# Mutating a minibinder against a bacterial prophage protein

The target is a bacterial prophage protein: MKSIELTPLQPKRNQLAAVACKIFGHKYRLTKRYQSHLKEFECTHCKKQYTLDGYGHYTPLTPKMRRINEVYENFYITKMSRTS

The starting design is a 93-residue minibinder: DLKKRKIKKLLEEMVNIAVSFANREGYPDAEKYKNEFKSIAKDLVKDDDDDEESLSEMKSFVKLLESIVPEDPDAIAEINSLWDRLLEIFDNN

Modelled complex:
């Protein structure tokens, strides 16, 4: 599991896969599940990373989206500690 | 610019609503997360990317804020009203 997430960049193959993904769509594999039930994904073909947006659609996992996920996770963990 | 400042203000107002609920419910460190959420709002309006990507990121943030107040329909309605105003700003491109 962990070694797959460390697959090095392969620009030429990823470029060809990215063109194919634009034509045929992405195939998503879950790469991270937060305690808050937020999820991050990777396309198994082009290796581009994704998360879900507020509409429930796959959207690129940009640094802003990752920060949103991480800040919400920290809040969720803090919120759950209140119930203990 | 003026457009970005208006959008930032709307997002910050949504944060205030969600954090005010968290404070009333006694959630620990609600004021700390207020500052973190407002920092995210600043980053969301930072700039450069196309409007569709920006709106998608902002909606994800808004849905996250709404998940803080799921049992307060008045708070959810107020956040959604602010979201509608935010969408009007984008319609004026």
């Amino acid at each position: 599991m962990k070694s797959i997430e460390l697959t090095p960049l392969q620009p030429k193959r990823n470029q060809l896969a990215a063109v194919a993904c634009k034509i045929f769509g992405h195939k998503y594999r879950l790469t991270k599940r937060y305690q808050s039930h937020l999820k991050e994904f990777e396309c198994t073909h082009c290796k581009k990373q994704y998360t879900l947006d507020g509409y429930g659609h796959y959207t690129p996992l940009t640094p802003k989206m990752r920060r949103i996920n991480e800040v919400y996770e920290n809040f969720y963990i803090t919120k759950m500690s209140r119930t203990s | 610019d003026l457009k970005k400042r208006k959008i930032k203000k709307l997002l910050e107002e949504m944060v205030n609503i969600a954090v005010s609920f968290a404070n009333r419910e006694g959630y620990p460190d609600a004021e700390k997360y207020k500052n973190e959420f407002k920092s995210i709002a600043k980053d969301l309006v930072k700039d450069d990317d196309d409007d569709e990507e920006s709106l998608s990121e902002m909606k994800s943030f808004v849905k996250l804020l709404e998940s803080i107040v799921p049992e307060d329909p008045d708070a959810i309605a107020e956040i959604n009203s602010l979201w509608d105003r935010l969408l009007e700003i984008f319609d004026n491109n």

Every structure and effect described here rests on a computed prediction of the interface, and none is measured.

## Helix 3 and the target's Gly54 loop

Lys59Arg/Ile68Val is predicted to be beneficial and becomes the working design. Both positions, in the binder's helix 3, keep their partners: Arg59 lies against target Gly54 and Tyr55, and the smaller Val68 still meets target Phe75. Nearby, binder Leu64 picks up target Val71, while binder Ser67 loses a hydrogen bond to target Tyr72. The helix may settle a little differently, but neither mutation can be credited alone.

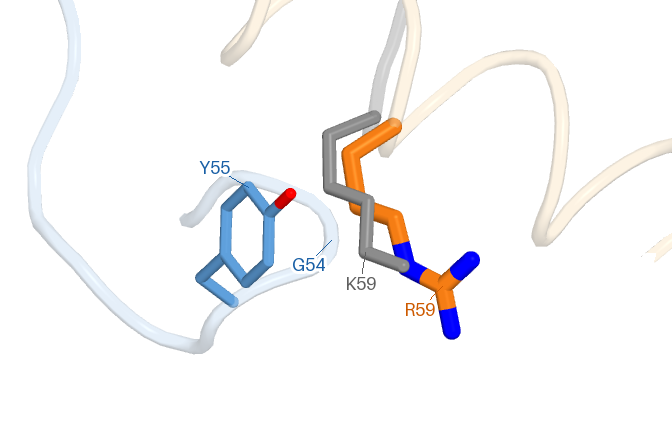
Lys59Arg beside target Gly54 and Tyr55, with the old side chain in gray, the new one in orange and target residues in blue. Each close-up shows one of several predicted models, with close polar atoms joined by dashes; the discussion ignores those that don't recur across predictions.

Lys63Arg, one turn along from Arg59, is predicted to be beneficial and is carried forward. The lysine only rests against target Gly54. Arginine keeps that contact and adds hydrogen bonds to the backbone of target Leu52 and Asp53. Its guanidinium group offers several donors at once, which probably suits the exposed carbonyls here.

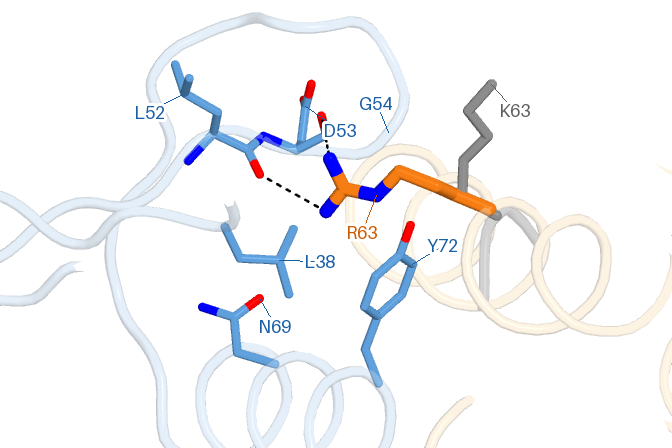
Lys63Arg with target Leu38, Leu52, Asp53, Gly54, Asn69 and Tyr72.

For Tyr33Lys/Glu53Val/Arg59Phe, the prediction is strongly deleterious, so the working design stays. In helix 2, Tyr33 had hydrogen bonded to and nestled against target Asn74, Phe75 and Thr78. Arg59 had covered target Gly54 and Tyr55, while Glu53 only grazed target Thr62. The variant cannot be placed reliably on the target, so its contacts are unknown. Losing the well-connected tyrosine is a plausible cause, though it is not isolated.

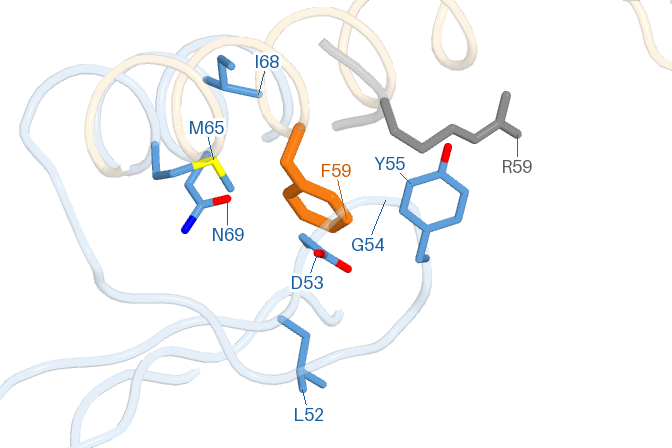
Arg59Phe, with the variant overlaid on the earlier design's pose, near target Leu52, Asp53, Gly54, Tyr55, Met65, Ile68 and Asn69.

## Along the target helix, from Lys64 to Lys79

Glu36Asp/Pro70Ser is predicted to be beneficial, and both mutations join the working design. The shorter Asp36 in helix 2 retains the salt bridge to target Arg67 and the contact with target Val71. In the loop after helix 3, Pro70 had no lasting partner, whereas Ser70 hydrogen bonds to target Lys79. That bond may contribute, even as binder Glu57 loses one to target Thr62.

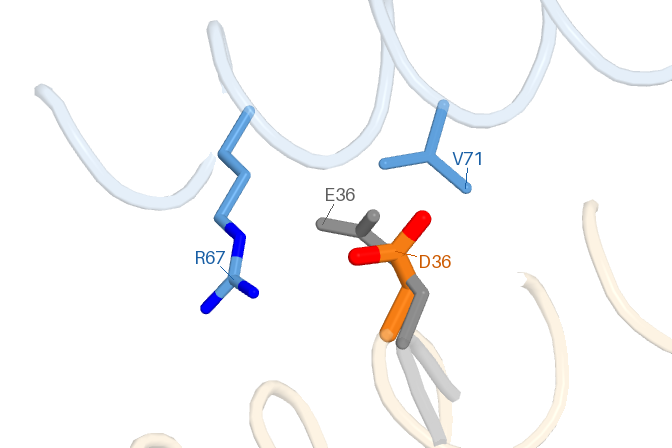
Glu36Asp next to target Arg67 and Val71.

Lys32Leu/Glu57Lys is predicted to be strongly deleterious and is dropped. Position 32 gives up only a glancing contact with target Asn74. Lys57 still touches target Met65, but the glutamate's salt bridge to target Lys64 is gone, as is the one from binder Asp49. Placing a positive charge beside that lysine is the likelier problem.

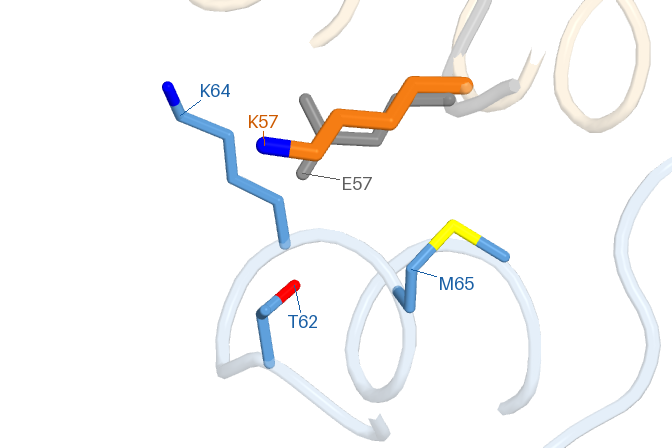
Glu57Lys with target Thr62, Lys64 and Met65.

Phe37Glu/Glu57Thr/Phe61Glu also comes out deleterious in the prediction and is not kept. Glu37 still reaches target Val71 and Glu61 still skims target Ile68, but both put charge beside hydrophobic side chains. The short, uncharged Thr57 loses the salt bridge to target Lys64, and binder Tyr33 loses its hydrogen bonds to target Asn74 and Thr78. Any of these could matter.

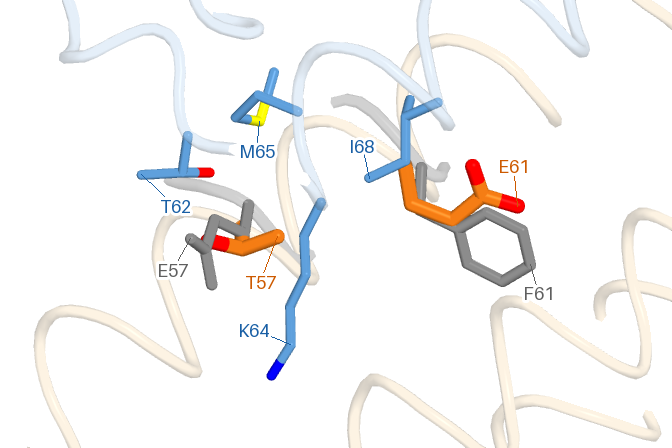
Glu57Thr and Phe61Glu near target Thr62, Lys64, Met65 and Ile68.

## The rim of the interface and beyond

Asp50Ser/Trp83Ser is predicted to be neutral, leaving the working design unchanged. Loop position 50 has no stable target contact with either side chain. Trp83, in helix 4, only brushes target Tyr55, and serine loses even that. So marginal a contact apparently contributes little, despite the size of the ring.

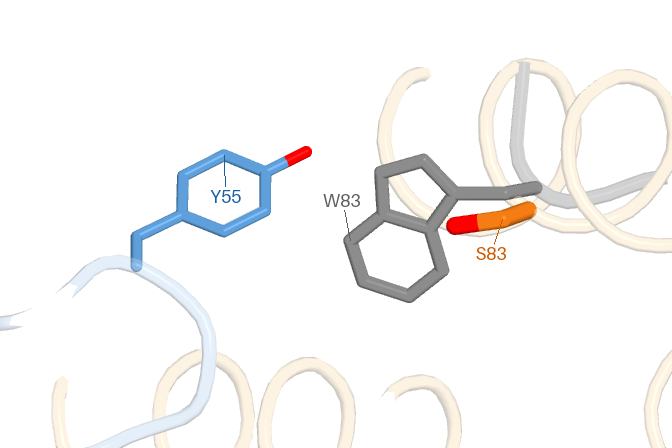
Trp83Ser near target Tyr55.

Asp1Ser/Ala30Val/Asp51Pro has a beneficial predicted effect and becomes the new working design. None of these positions holds a contact with the target before or after. Elsewhere, binder Glu57 regains its hydrogen bond to target Thr62, and binder Asp49 loses its salt bridge to target Lys64. The contacts do not explain the gain, although proline often suits the start of a helix, as at position 51.

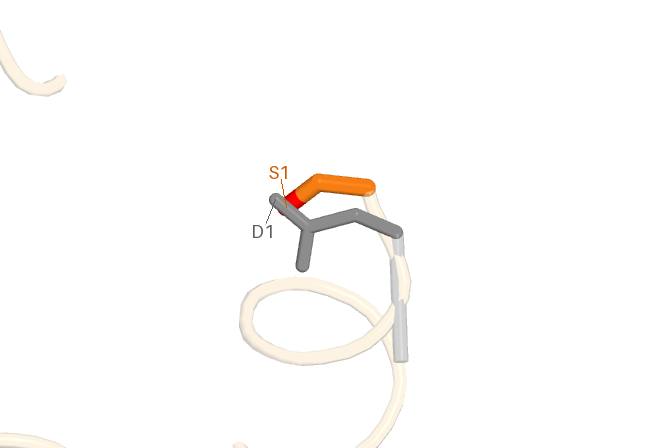
Asp1Ser, with no target residue close enough to draw.

## The patch around target Phe75

Tyr33His/Ser67Ala/Asp72Ser is predicted to be strongly deleterious and is discarded. His33 keeps only the contact with target Phe75, losing the tyrosine's hydrogen bonds to target Asn74 and Thr78. Ala67 stays against target Tyr72 but lacks the backbone hydrogen bond that Ser67 had with target Lys79. Binder position 72 remains out of contact. The simultaneous loss of several polar links may explain the size of the effect.

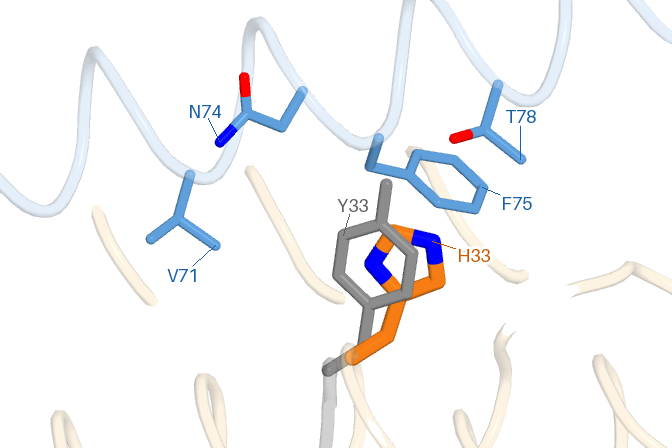
Tyr33His with target Val71, Asn74, Phe75 and Thr78.

On its own, Tyr33His is predicted to be deleterious, so the tyrosine stays. Histidine here touches target Asn74 and Phe75 and hydrogen bonds to target Thr78, but misses the bond to the target's Asn74 backbone. Binder Glu57 also loses its salt bridge to target Lys64. The smaller ring seems an imperfect substitute, at least in this sequence.

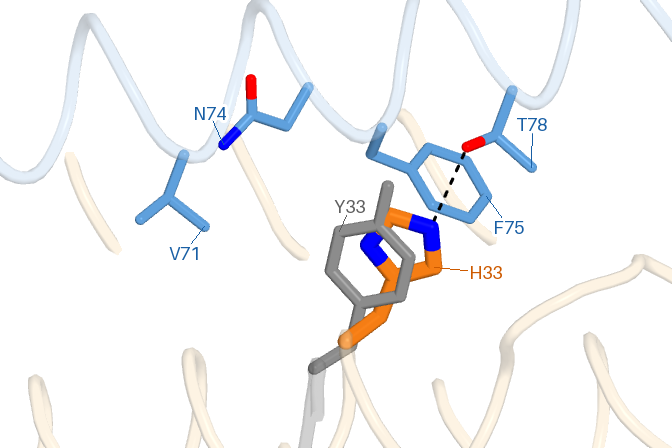
Tyr33His alone, among target Val71, Asn74, Phe75 and Thr78.

Tyr27Glu, in the loop between helices 1 and 2, is predicted to be deleterious and is set aside. Tyrosine lies across target Phe75, Lys79 and Arg82. Glutamate still touches target Phe75 and forms a salt bridge with target Arg82, but loses target Lys79, as does the backbone bond from binder Ser67. A broad ring appears to be worth more here than an exposed charge pair.

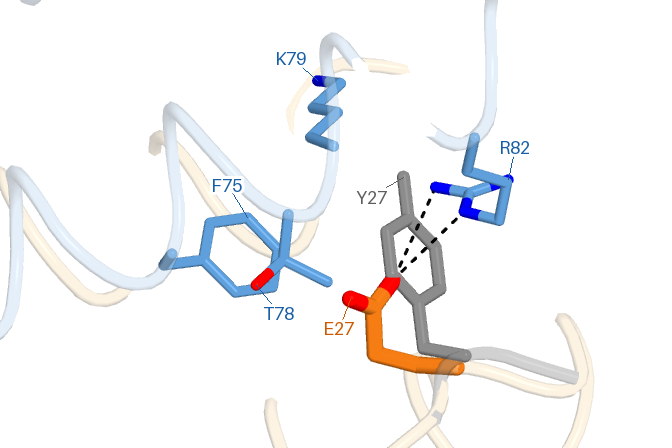
Tyr27Glu facing target Phe75, Thr78, Lys79 and Arg82.

## Both sides of the target helix

The predicted effect of Glu25Gln/Leu64Tyr is strongly deleterious, and neither mutation is retained. Gln25, in helix 1, loses the backbone hydrogen bond to target Arg82. Leu64 had fitted against target Val71 and Tyr72. Tyr64 keeps the latter, reaches target Leu38 and Ile68, and hydrogen bonds to target Asn69. However, binder Ser67 and Ser70 both lose their bonds to target Lys79, so the bulkier ring may be displacing the end of helix 3.

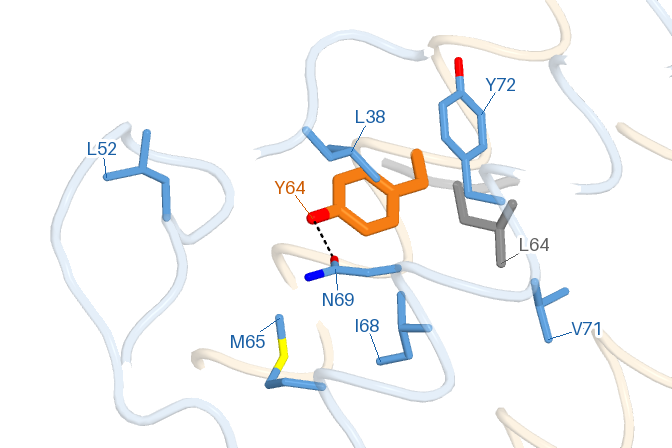
Leu64Tyr among target Leu38, Leu52, Met65, Ile68, Asn69, Val71 and Tyr72.

Glu53Val/Ser67Ala/Asn80Asp is predicted to be neutral and is not adopted. Val53 exchanges a faint contact with target Thr62 for packing against target Pro60, and position 80 stays clear of the target. Ala67 again keeps target Tyr72 but loses the bond to target Lys79, and binder Glu57 loses its salt bridge. Either those links are individually modest, or the new packing offsets them.

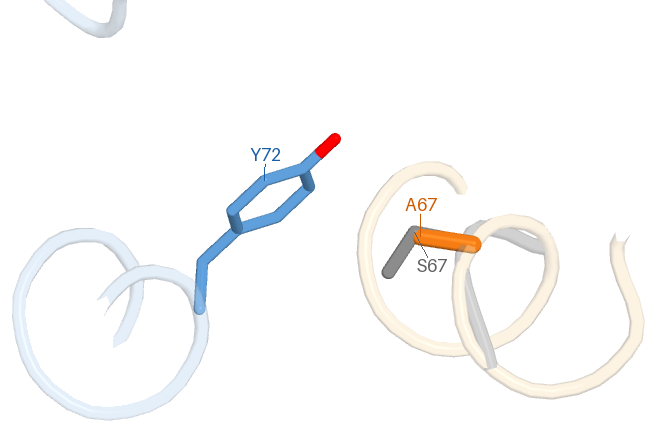
Ser67Ala beside target Tyr72.

Lys6Arg/Glu13Gln/Tyr33His gives a strongly deleterious prediction and is left behind. The two helix 1 positions have no lasting target contacts in either form. His33 again lacks the bond to the backbone of target Asn74, and binder Ser56 loses a hydrogen bond to target Thr59. These small changes do not explain why the penalty exceeds that of histidine alone.

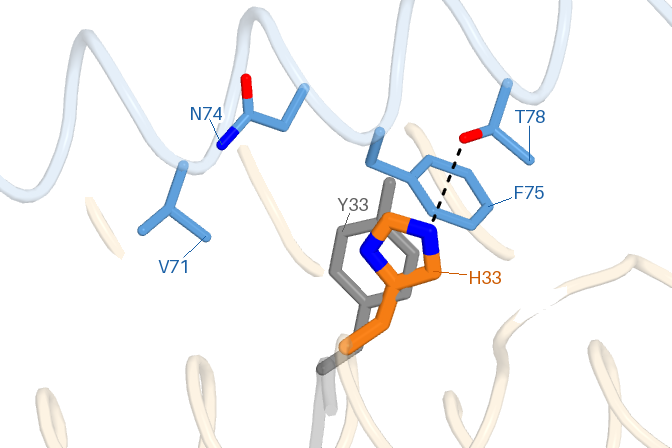
Tyr33His in this triple variant, with target Val71, Asn74, Phe75 and Thr78.

Ala22Met/Lys38Leu is neutral by prediction, so the working design stands. Methionine reaches from helix 1 to target Phe75, which alanine did not, while position 38 remains out of contact. Binder Tyr33 gains a bond to the target's Phe75 backbone, but binder Ser67 loses its bond to target Lys79. Gains and losses may simply cancel.

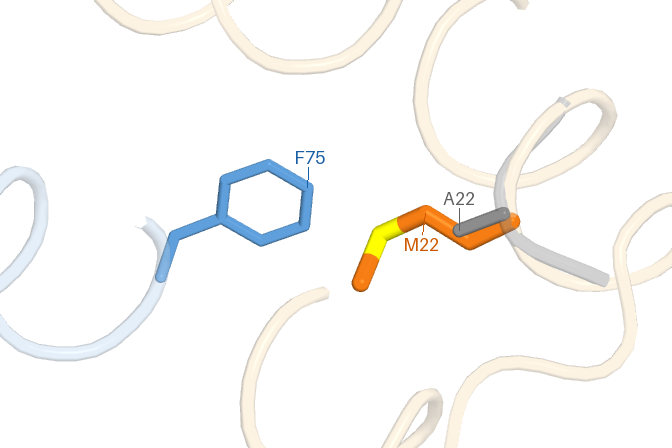
Ala22Met next to target Phe75.

## Helix 2 and the rest of the bundle

Tyr33His/Asp47Gly is predicted to be neutral and is not carried forward. His33 still misses the backbone of target Asn74, but now lies against target Thr78 as well as bonding to it, and keeps touching target Asn74 and Phe75. Gly47 gives up a fleeting contact with target Lys64. A more flexible loop might let the histidine sit better, so its cost seems to depend on context.

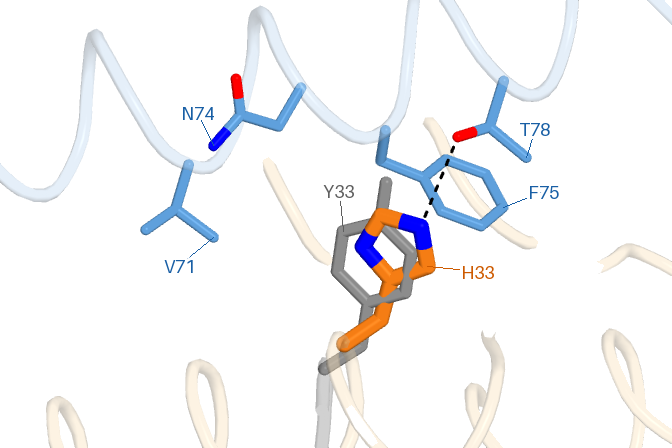
Tyr33His in this double variant, with target Val71, Asn74, Phe75 and Thr78.

Phe37Ile is predicted to be strongly deleterious, and the phenylalanine stays. Its ring rests on target Val71, whereas isoleucine makes no consistent target contact. Hydrophobicity alone is evidently not enough. Reach may be what matters, since even Glu37 touched this valine, and a beta-branched residue may also fit helix 2 less well.

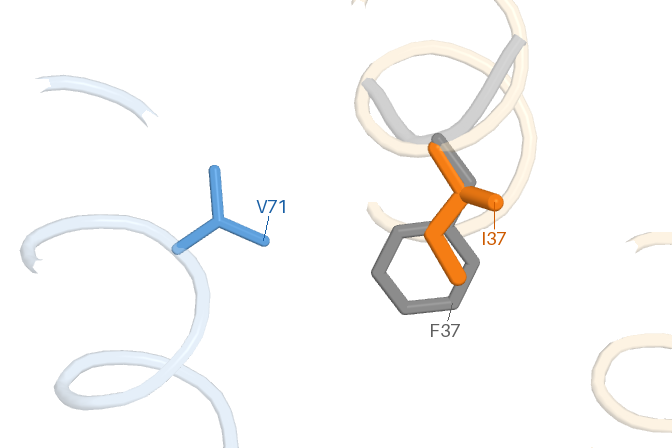
Phe37Ile opposite target Val71.

Ala22Met/Tyr33His/Glu52Lys is predicted to be deleterious and is passed over. Met22 again reaches target Phe75, His33 again misses the backbone of target Asn74, and position 52 has no target partner. Binder Ser39 and Asp43 lose their polar links to target Arg67, and binder Ser56 loses its bond to target Asp53. The methionine's extra contact does not appear to cover these losses.

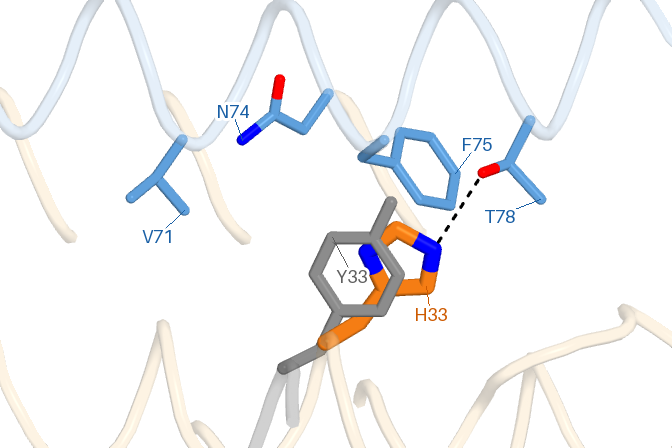
Tyr33His in the variant with Ala22Met and Glu52Lys, beside target Val71, Asn74, Phe75 and Thr78.

Lys8Leu is predicted to be neutral and is not taken up. Neither side chain at this helix 1 position has a lasting contact with the target, which is consistent with the lack of effect.

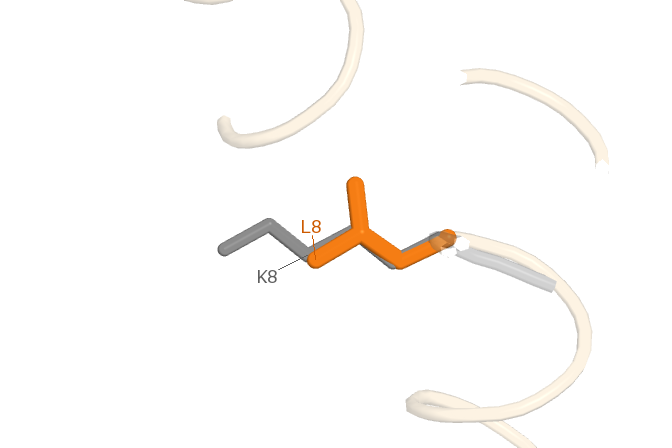
Lys8Leu, with no target residue within drawing range.

## What this target wants from a binder

The best design carries Asp1Ser/Ala30Val/Glu36Asp/Asp51Pro/Lys59Arg/Lys63Arg/Ile68Val/Pro70Ser. It is predicted to be far better than the start, with a confidently modelled interface.

Its sequence is: SLKKRKIKKLLEEMVNIAVSFANREGYPDVEKYKNDFKSIAKDLVKDDDDPEESLSEMRSFVRLLESVVSEDPDAIAEINSLWDRLLEIFDNN

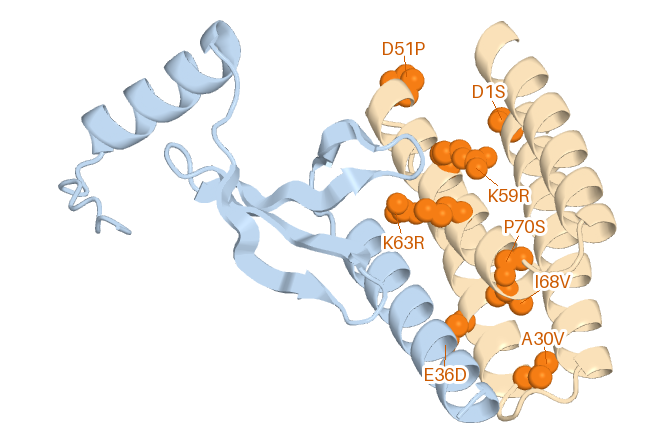
The whole final complex, with the target in pale blue, the binder in pale orange and side chains that differ from the start as orange spheres.

The predictions favor aromatic rings along the target helix: binder Tyr27 over target Phe75, Lys79 and Arg82, binder Tyr33 at target Asn74, Phe75 and Thr78, and binder Phe37 on target Val71. Binder Ile40, Leu64 and Val68 complete the hydrophobic cover of target Ile68, Val71, Tyr72 and Phe75 with aliphatic side chains.

Around that core, the favored design pairs binder Asp36 and Asp43 with target Arg67, and binder Glu57 with target Lys64. Arginine at binder position 63, bonding to the backbone of target Leu52 and Asp53, is the one gain traced to a single mutation. Binder Arg59 against the target's Gly54 loop and binder Ser70 at target Lys79 each arrive with a second mutation, so their support is weaker.

The predictions argue against replacing the three aromatics with smaller or charged residues, although histidine at binder position 33 is tolerated in one context. Less directly, they disfavor a positive charge at binder position 57 and extra bulk at binder position 64. Added contacts alone are a poor guide, especially when existing ones are lost in exchange.